The surface this nanobody covers, on a bacterial metallopeptidase family protein, combines an acidic, proline-containing loop with neighboring helices, where glutamates sit among hydrophobic side chains and histidines. All structures and binding effects described here come from computation, and none has been measured.

Target: MVNLSQKEFDRMVHLAIRRIPEAIRKQLHNIIITVQRRPSRKLLAELDLPADEPLLGIFQGTPLTERSATVPPLYPDTIFLFQEPLEAMCANLEELQLEIEITVVHEVAHYLGMGEAELAALGYE

Starting nanobody: QVQLQESGGGLVQPGGSLRLSCAASGTTVSRSYMGWYRQAPGKERELVASISRLGGKIYAESVEGRFTISRDNVKNTLYLQMNSLKPEDTAMYYCRDRYRNSWGQGTQVTVSS

Predicted starting complex, target first:
Amino acid sequence: MVNLSQKEFDRMVHLAIRRIPEAIRKQLHNIIITVQRRPSRKLLAELDLPADEPLLGIFQGTPLTERSATVPPLYPDTIFLFQEPLEAMCANLEELQLEIEITVVHEVAHYLGMGEAELAALGYE
Amino acid sequence: QVQLQESGGGLVQPGGSLRLSCAASGTTVSRSYMGWYRQAPGKERELVASISRLGGKIYAESVEGRFTISRDNVKNTLYLQMNSLKPEDTAMYYCRDRYRNSWGQGTQVTVSS
């Protein structure tokens, strides 16, 4: 069972991001990646999800396709990663690294307005 | 467009078994983060089981050991095998593609003597 300290998990996130293809990874310099232990009940309720939902991550911000050219966003765009659900889904550290990678890529897709065909072409369904 | 169609629900006696199916189109089940959820009348929707792209599985405590989530990549279908059913398992059951936040219409499971 995977059970890392926060520092160890943060290092795993860094390693996972380095595996992301350049075309996607370059978008991350405009996005904050933050780790939380678990999604709050308030967040899950706002998303209309069960209180025990193992949410792995979520993008919070304005997708690039919806951004105003003349009105900047109030907050930096952020991807939240949830450590406990991610660890619970994985049998070992190699799987954890890959799950984090997949999670970040899918949340960046929200930022980019990327469709299914584009993700599939990059190897991410 | 992702479309999910559940089937396999019905009326069953306590202790019985059912297998739910979720046929998917517009997504590849073997490469998706999929889950089964249920909602009984007057209750909040709850997670039953989920399966990640890598095959990691999570079950609700109330169903662990009795229910099994699986998938068939050839048929592009998600399954929930439900054994040792109890009256408290009575609910509308939904499948979900977490990446697309797409839900099926649901299939009713009723456990009653």

Residues are numbered sequentially along each chain, without an antibody numbering scheme. Each mutant is built on and compared with the template, the best design so far, and mutations are always in the binder.

## Mutant 1: CDR2 and CDR3 together

S50→G and S52→D change CDR2 serines that graze the target, the first at P54 and M89, the second at M89 and E99. Y99→V replaces a CDR3 ring resting against target H106. Predicted affinity falls sharply. No reliable pose emerges, and the blame cannot be divided among the mutations.

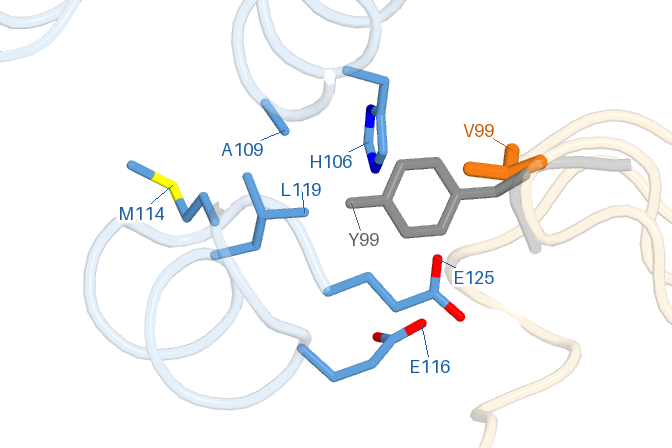
Y99→V overlaid on the template's pose near target H106 and A109, with the old side chain gray, the new one orange and target residues blue. Only one of the repeated predictions is pictured each time, with dashes for its possible hydrogen bonds; some don't hold up in repeat predictions, and the text doesn't count them.

## Mutant 2: position 56

G56→Y puts a large ring on a CDR2 glycine that just brushes target M89. Predicted affinity falls. The placement of the binder becomes uncertain, perhaps because the loop needs glycine's flexibility or has little room here.

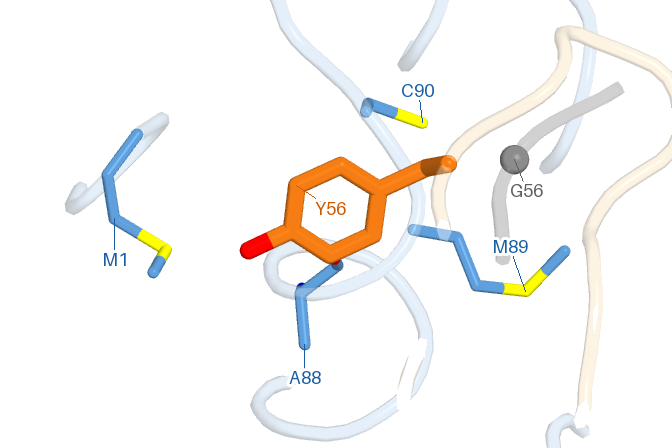
G56→Y beside target A88, M89 and C90.

## Mutant 3: position 51

I51→R changes a CDR2 residue with only marginal contact to target M89. The result is a fall in predicted affinity, with no dependable pose. This isoleucine usually faces a nanobody's core, so a charge may disturb the loop's support.

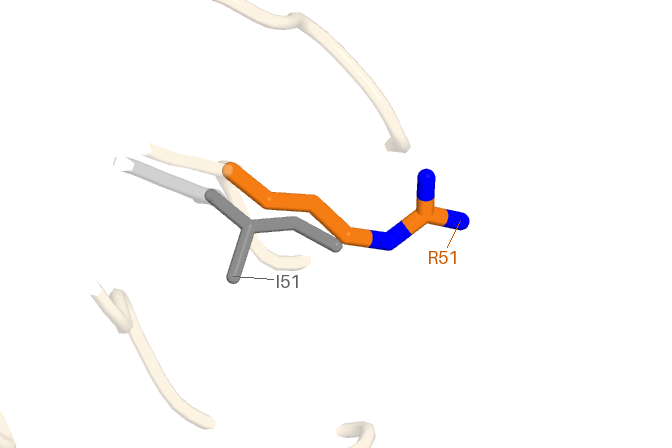
I51→R, with no target residue close enough to be drawn.

## Mutant 4: position 33

Y33→K removes a CDR1 tyrosine that hydrogen-bonds to the backbone of target P54 and lies against L56 and M89. Predicted affinity drops steeply, and the complex has no trustworthy arrangement. A flexible, charged lysine is probably a poor substitute for a ring holding a hydroxyl in place.

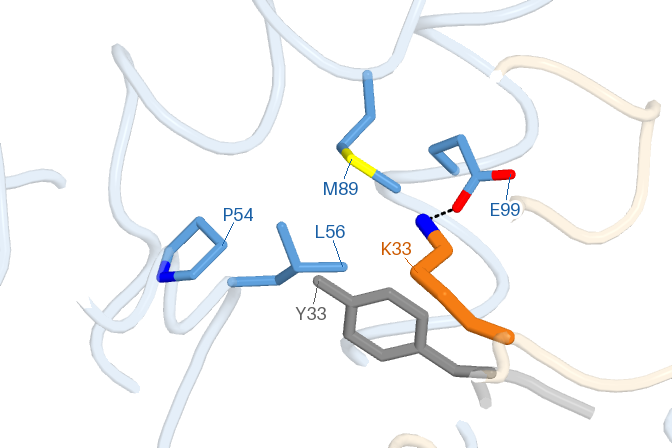
Y33→K among target P54, L56, M89 and E99.

## Mutant 5: all three CDRs

Y33→F deletes that hydroxyl, L54→V shortens a CDR2 leucine touching target E95 and L98, and Y99→Q replaces the ring at target H106. Together they lower predicted affinity. The pose is unresolved, and any of the three could be responsible.

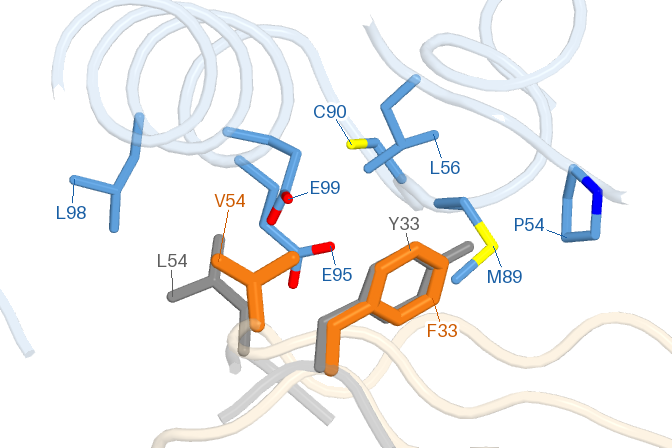
L54→V and Y33→F near target P54, L56, E95 and L98.

## Mutant 6: positions 31, 58 and 98

R31→N changes a CDR1 contact with target E125, and I58→K a CDR2 contact with P54 and M89. R98→A trims a CDR3 arginine that skims target E53, L55 and L56. Predicted affinity holds about level, and the template stays.

N31 hardly reaches the target, K58 and A98 find no lasting partners, and the binder shifts. Its Y33 loses the backbone hydrogen bond, while its R53 and Y99 gain polar contacts with target E99. Gains may be offsetting losses.

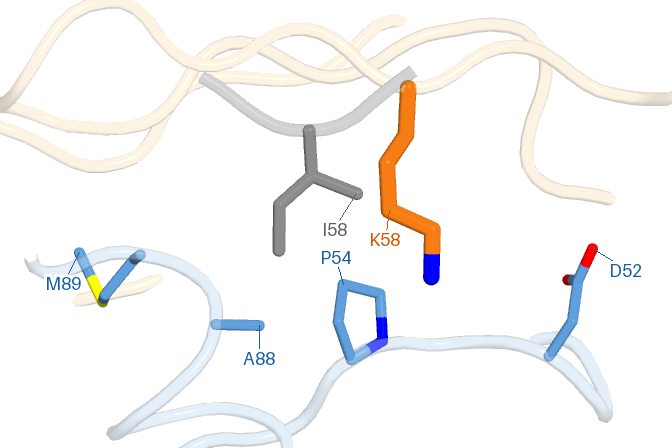
I58→K near target D52, P54, A88 and M89.

## Mutant 7: position 52

S52→L enlarges the serine lying lightly against target M89 and E99. A large fall in predicted affinity follows. Without a credible pose the reason is a guess, but the site may need something small and polar.

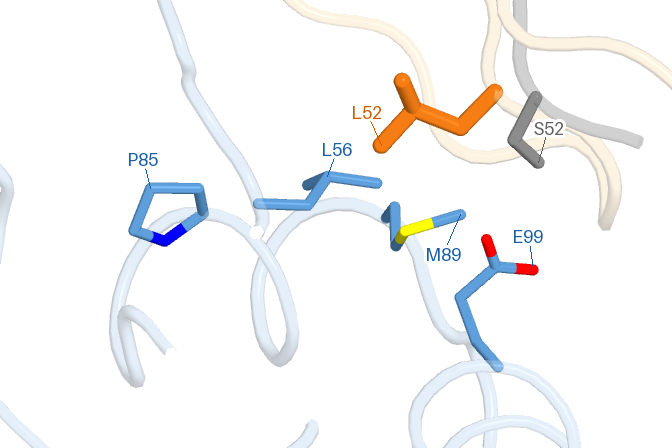
S52→L among target L56, P85, M89 and E99.

## Mutant 8: position 53

R53→E reverses the charge of a CDR2 residue leaning on target I102. Predicted affinity rises, and this mutant becomes the template.

The glutamate keeps the I102 contact, and binder L54 now reaches I102 too. Slightly better seating of the loop may help, but the contacts do not really explain why an acid is favored on so acidic a surface.

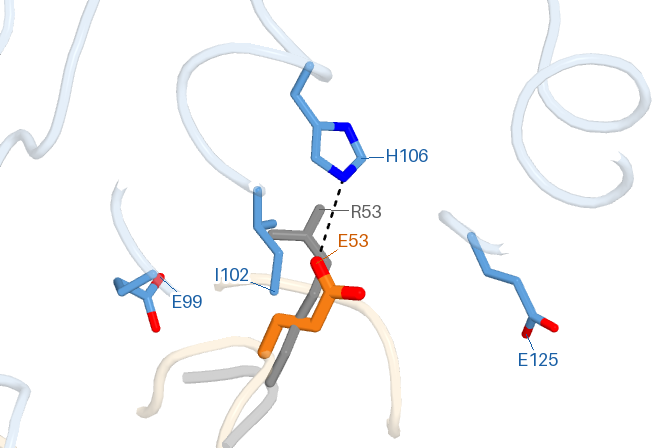
R53→E near target E99, I102 and H106.

## Mutant 9: position 58

I58→V takes one carbon from the side chain spanning target P54 and M89. Predicted affinity goes down.

Valine keeps M89 but loses P54, and binder E46 ends up near target D52, a like charge. Both could contribute, although the shifted mutant 6 tolerates losing the isoleucine's contacts in the company of other mutations.

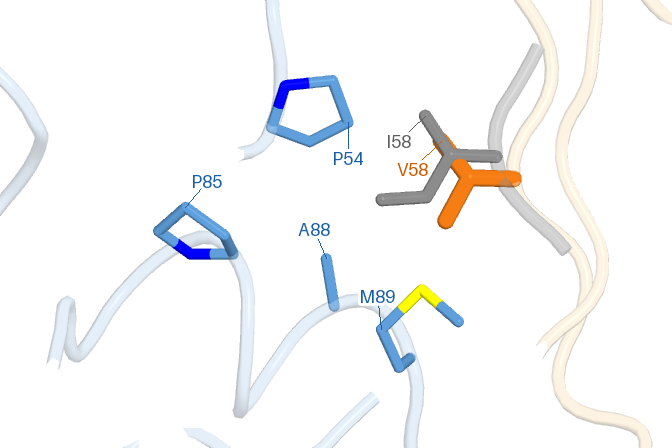
I58→V beside target P54, A88 and M89.

## Mutant 10: position 31

R31→N now comes alone, replacing an arginine that forms a salt bridge with target E125 in the current template. Predicted affinity is essentially unchanged, so the mutation is not kept. Asparagine still touches E125 and hydrogen-bonds to it, which suggests that the positive charge is dispensable.

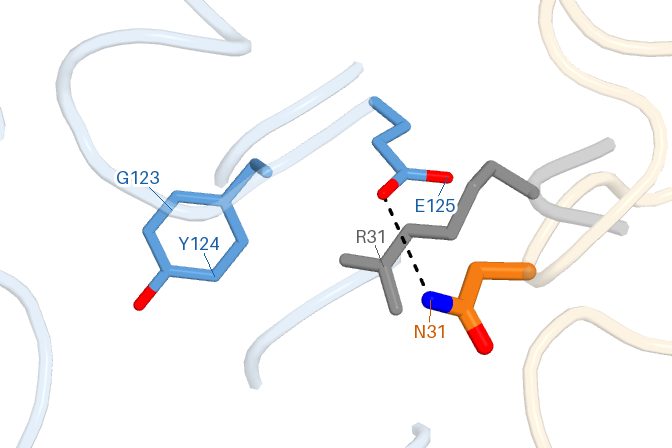
R31→N near target G123, Y124 and E125.

## Mutant 11: position 33

Y33→F, by itself, keeps the ring that meets target L56 and M89 but removes the hydroxyl bonded to the P54 backbone. Predicted affinity plunges, and no convincing pose remains. Since only an oxygen atom is missing, that hydrogen bond is probably an anchor for this binding arrangement.

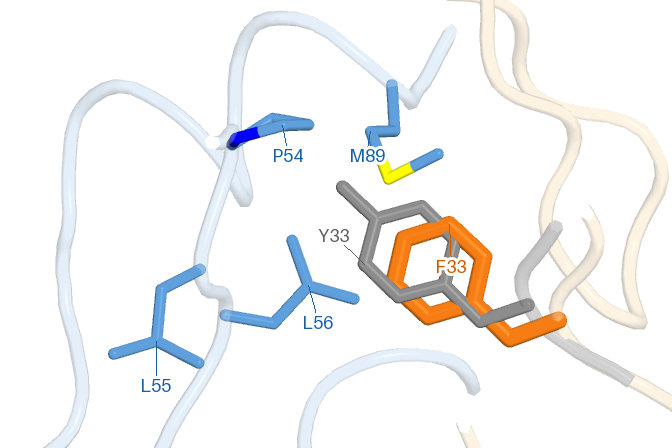
Y33→F beside target P54, L55, L56 and M89.

## Mutant 12: positions 33, 50 and 52

Y33→L replaces the same tyrosine, and S50→W adds bulk at the fringe of target P54 and M89. S52→I replaces a serine that now hydrogen-bonds to target E99. The fall in predicted affinity is large, and the docking is uncertain. Earlier single mutants make positions 33 and 52 suspects, leaving the tryptophan's own effect unknown.

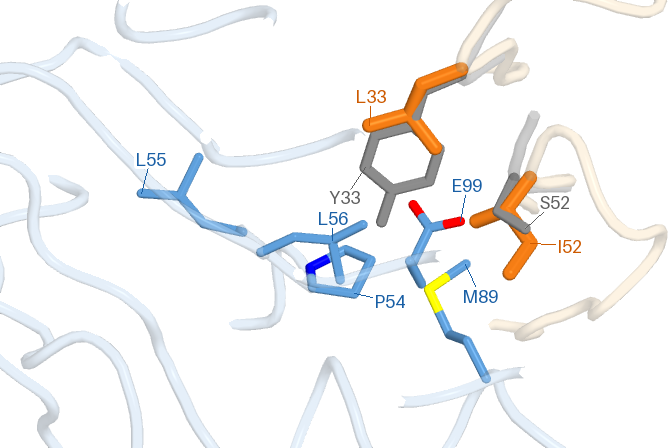
Y33→L and S52→I near target P54, L56, M89 and E99.

## Mutant 13: position 99

Y99→W enlarges the CDR3 ring that rests on target H106. Predicted affinity climbs, and W99 joins the template.

Tryptophan retains H106 and adds target L56 and T103, so the broader ring probably covers more surface. The gain comes even though binder E53 now sits close to the similarly charged target E99.

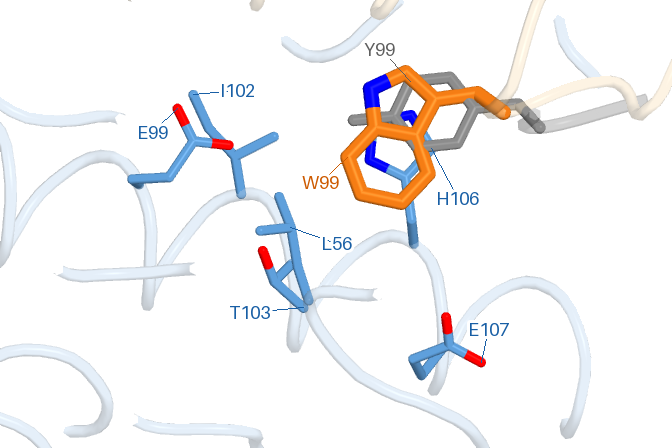
Y99→W near target L56, T103 and H106.

## Mutant 14: positions 31, 53 and 98

R31→T gives up the salt bridge to target E125. E53→Y replaces the binder glutamate touching target I102 and lying near E99, and R98→Q changes the arginine grazing target E53 and L55. Predicted affinity rises, and all three pass into the template.

Binder Y53 lies against target L56, I102 and H106, and its backbone hydrogen-bonds to E99. Q98 hydrogen-bonds to target E53, while T31 scarcely meets E125. Binder L47 and S50 gain contacts along the acidic loop, and Y33 loses M89. Trading a repulsive charge for a ring is a plausible benefit, but no mutation can be credited separately.

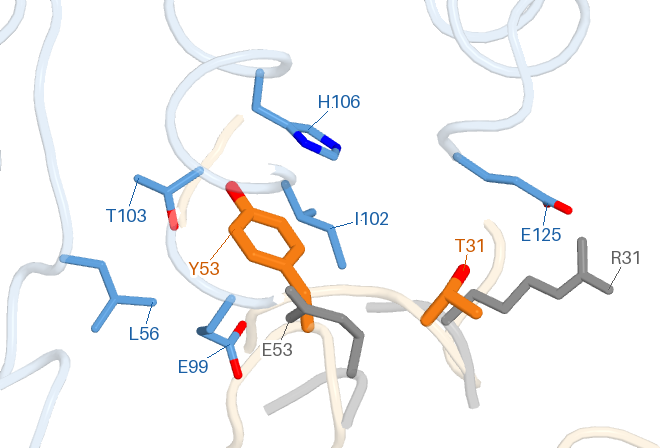
E53→Y and R31→T near target L56, E99, I102, H106 and E125.

## Mutant 15: position 56

G56→A adds just a methyl group to the glycine at the edge of target M89. Predicted affinity falls a long way.

Alanine does settle against M89, and binder T31 and Y33 gain contacts. But binder L47, S50 and Y53 lose target D52, P54 and L56, respectively. As with tyrosine, a side chain here may distort CDR2 or nudge the binder out of place.

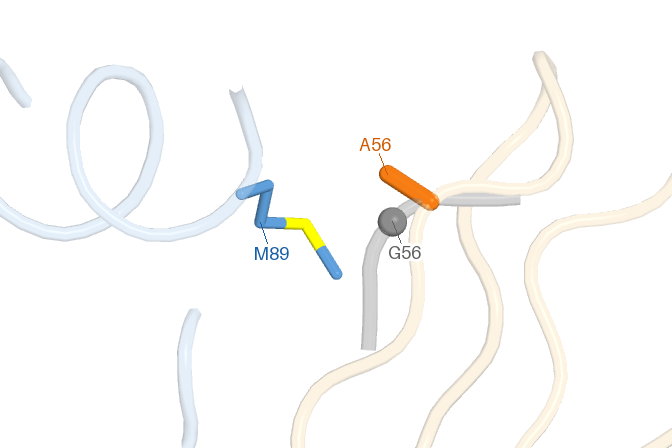
G56→A beside target M89.

## Mutant 16: position 52

S52→D, this time alone, replaces a serine that touches target M89 and hydrogen-bonds to E99. Predicted affinity suffers a steep fall, with no well-defined pose. Aspartate would likely face E99 with a like charge and no hydroxyl to donate a hydrogen bond. Leucine lacks that hydroxyl too.

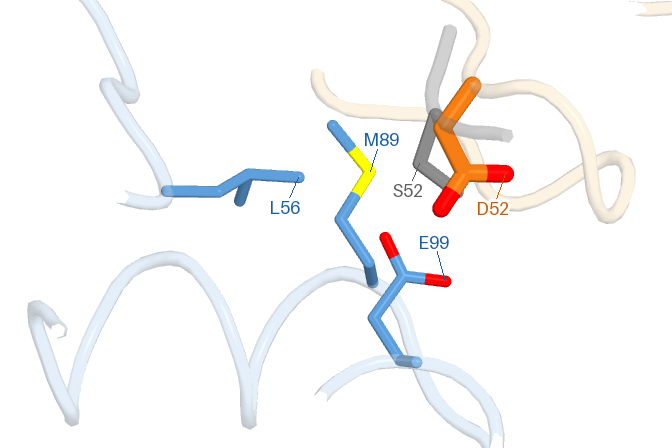
S52→D among target L56, M89 and E99.

## The resulting design

The best design overall is mutant 14, whose predicted affinity is far above that of the starting nanobody. It carries R31→T, R53→Y (by way of glutamate), R98→Q and Y99→W, and its interface is modelled with confidence.

Final nanobody: QVQLQESGGGLVQPGGSLRLSCAASGTTVSTSYMGWYRQAPGKERELVASISYLGGKIYAESVEGRFTISRDNVKNTLYLQMNSLKPEDTAMYYCRDQWRNSWGQGTQVTVSS

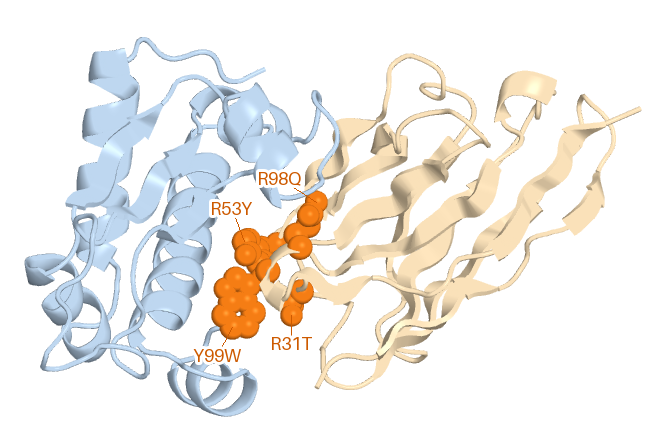
The whole final complex, with the target pale blue, the binder pale orange and side chains that differ from the start as orange spheres.

## What this target wants

Along the target's acidic loop, the predictions favor a tyrosine at binder position 33, which in the final model hydrogen-bonds to the backbone of P54 and L56. Binder I58 bridges target P54, A88 and M89 and is preferred to valine. Binder Y37 and Q98 hydrogen-bond to target E53, R45 pairs with D48, and L47 covers P50 through P54, though none of these is tested alone.

On the helices, the predictions favor broad rings and nonpolar contact. Binder Y53 and L54 cover the area around target I102, with their backbones bonded to E99. W99 is preferred to tyrosine, and in the final model it sits against target H106, A109, H110 and L119. Beside it, binder R100 forms a salt bridge with target E116.

The rest of CDR2 appears to need small residues in the right places: a serine at 52 to bond with target E99, and a glycine at 56. The predictions argue against removing the Y33 hydroxyl, putting bulk or an acid at 52, adding a side chain at 56, or introducing arginine at 51. Nor does this acidic surface simply reward positive charge, since the best design gives up the arginines at 31, 53 and 98.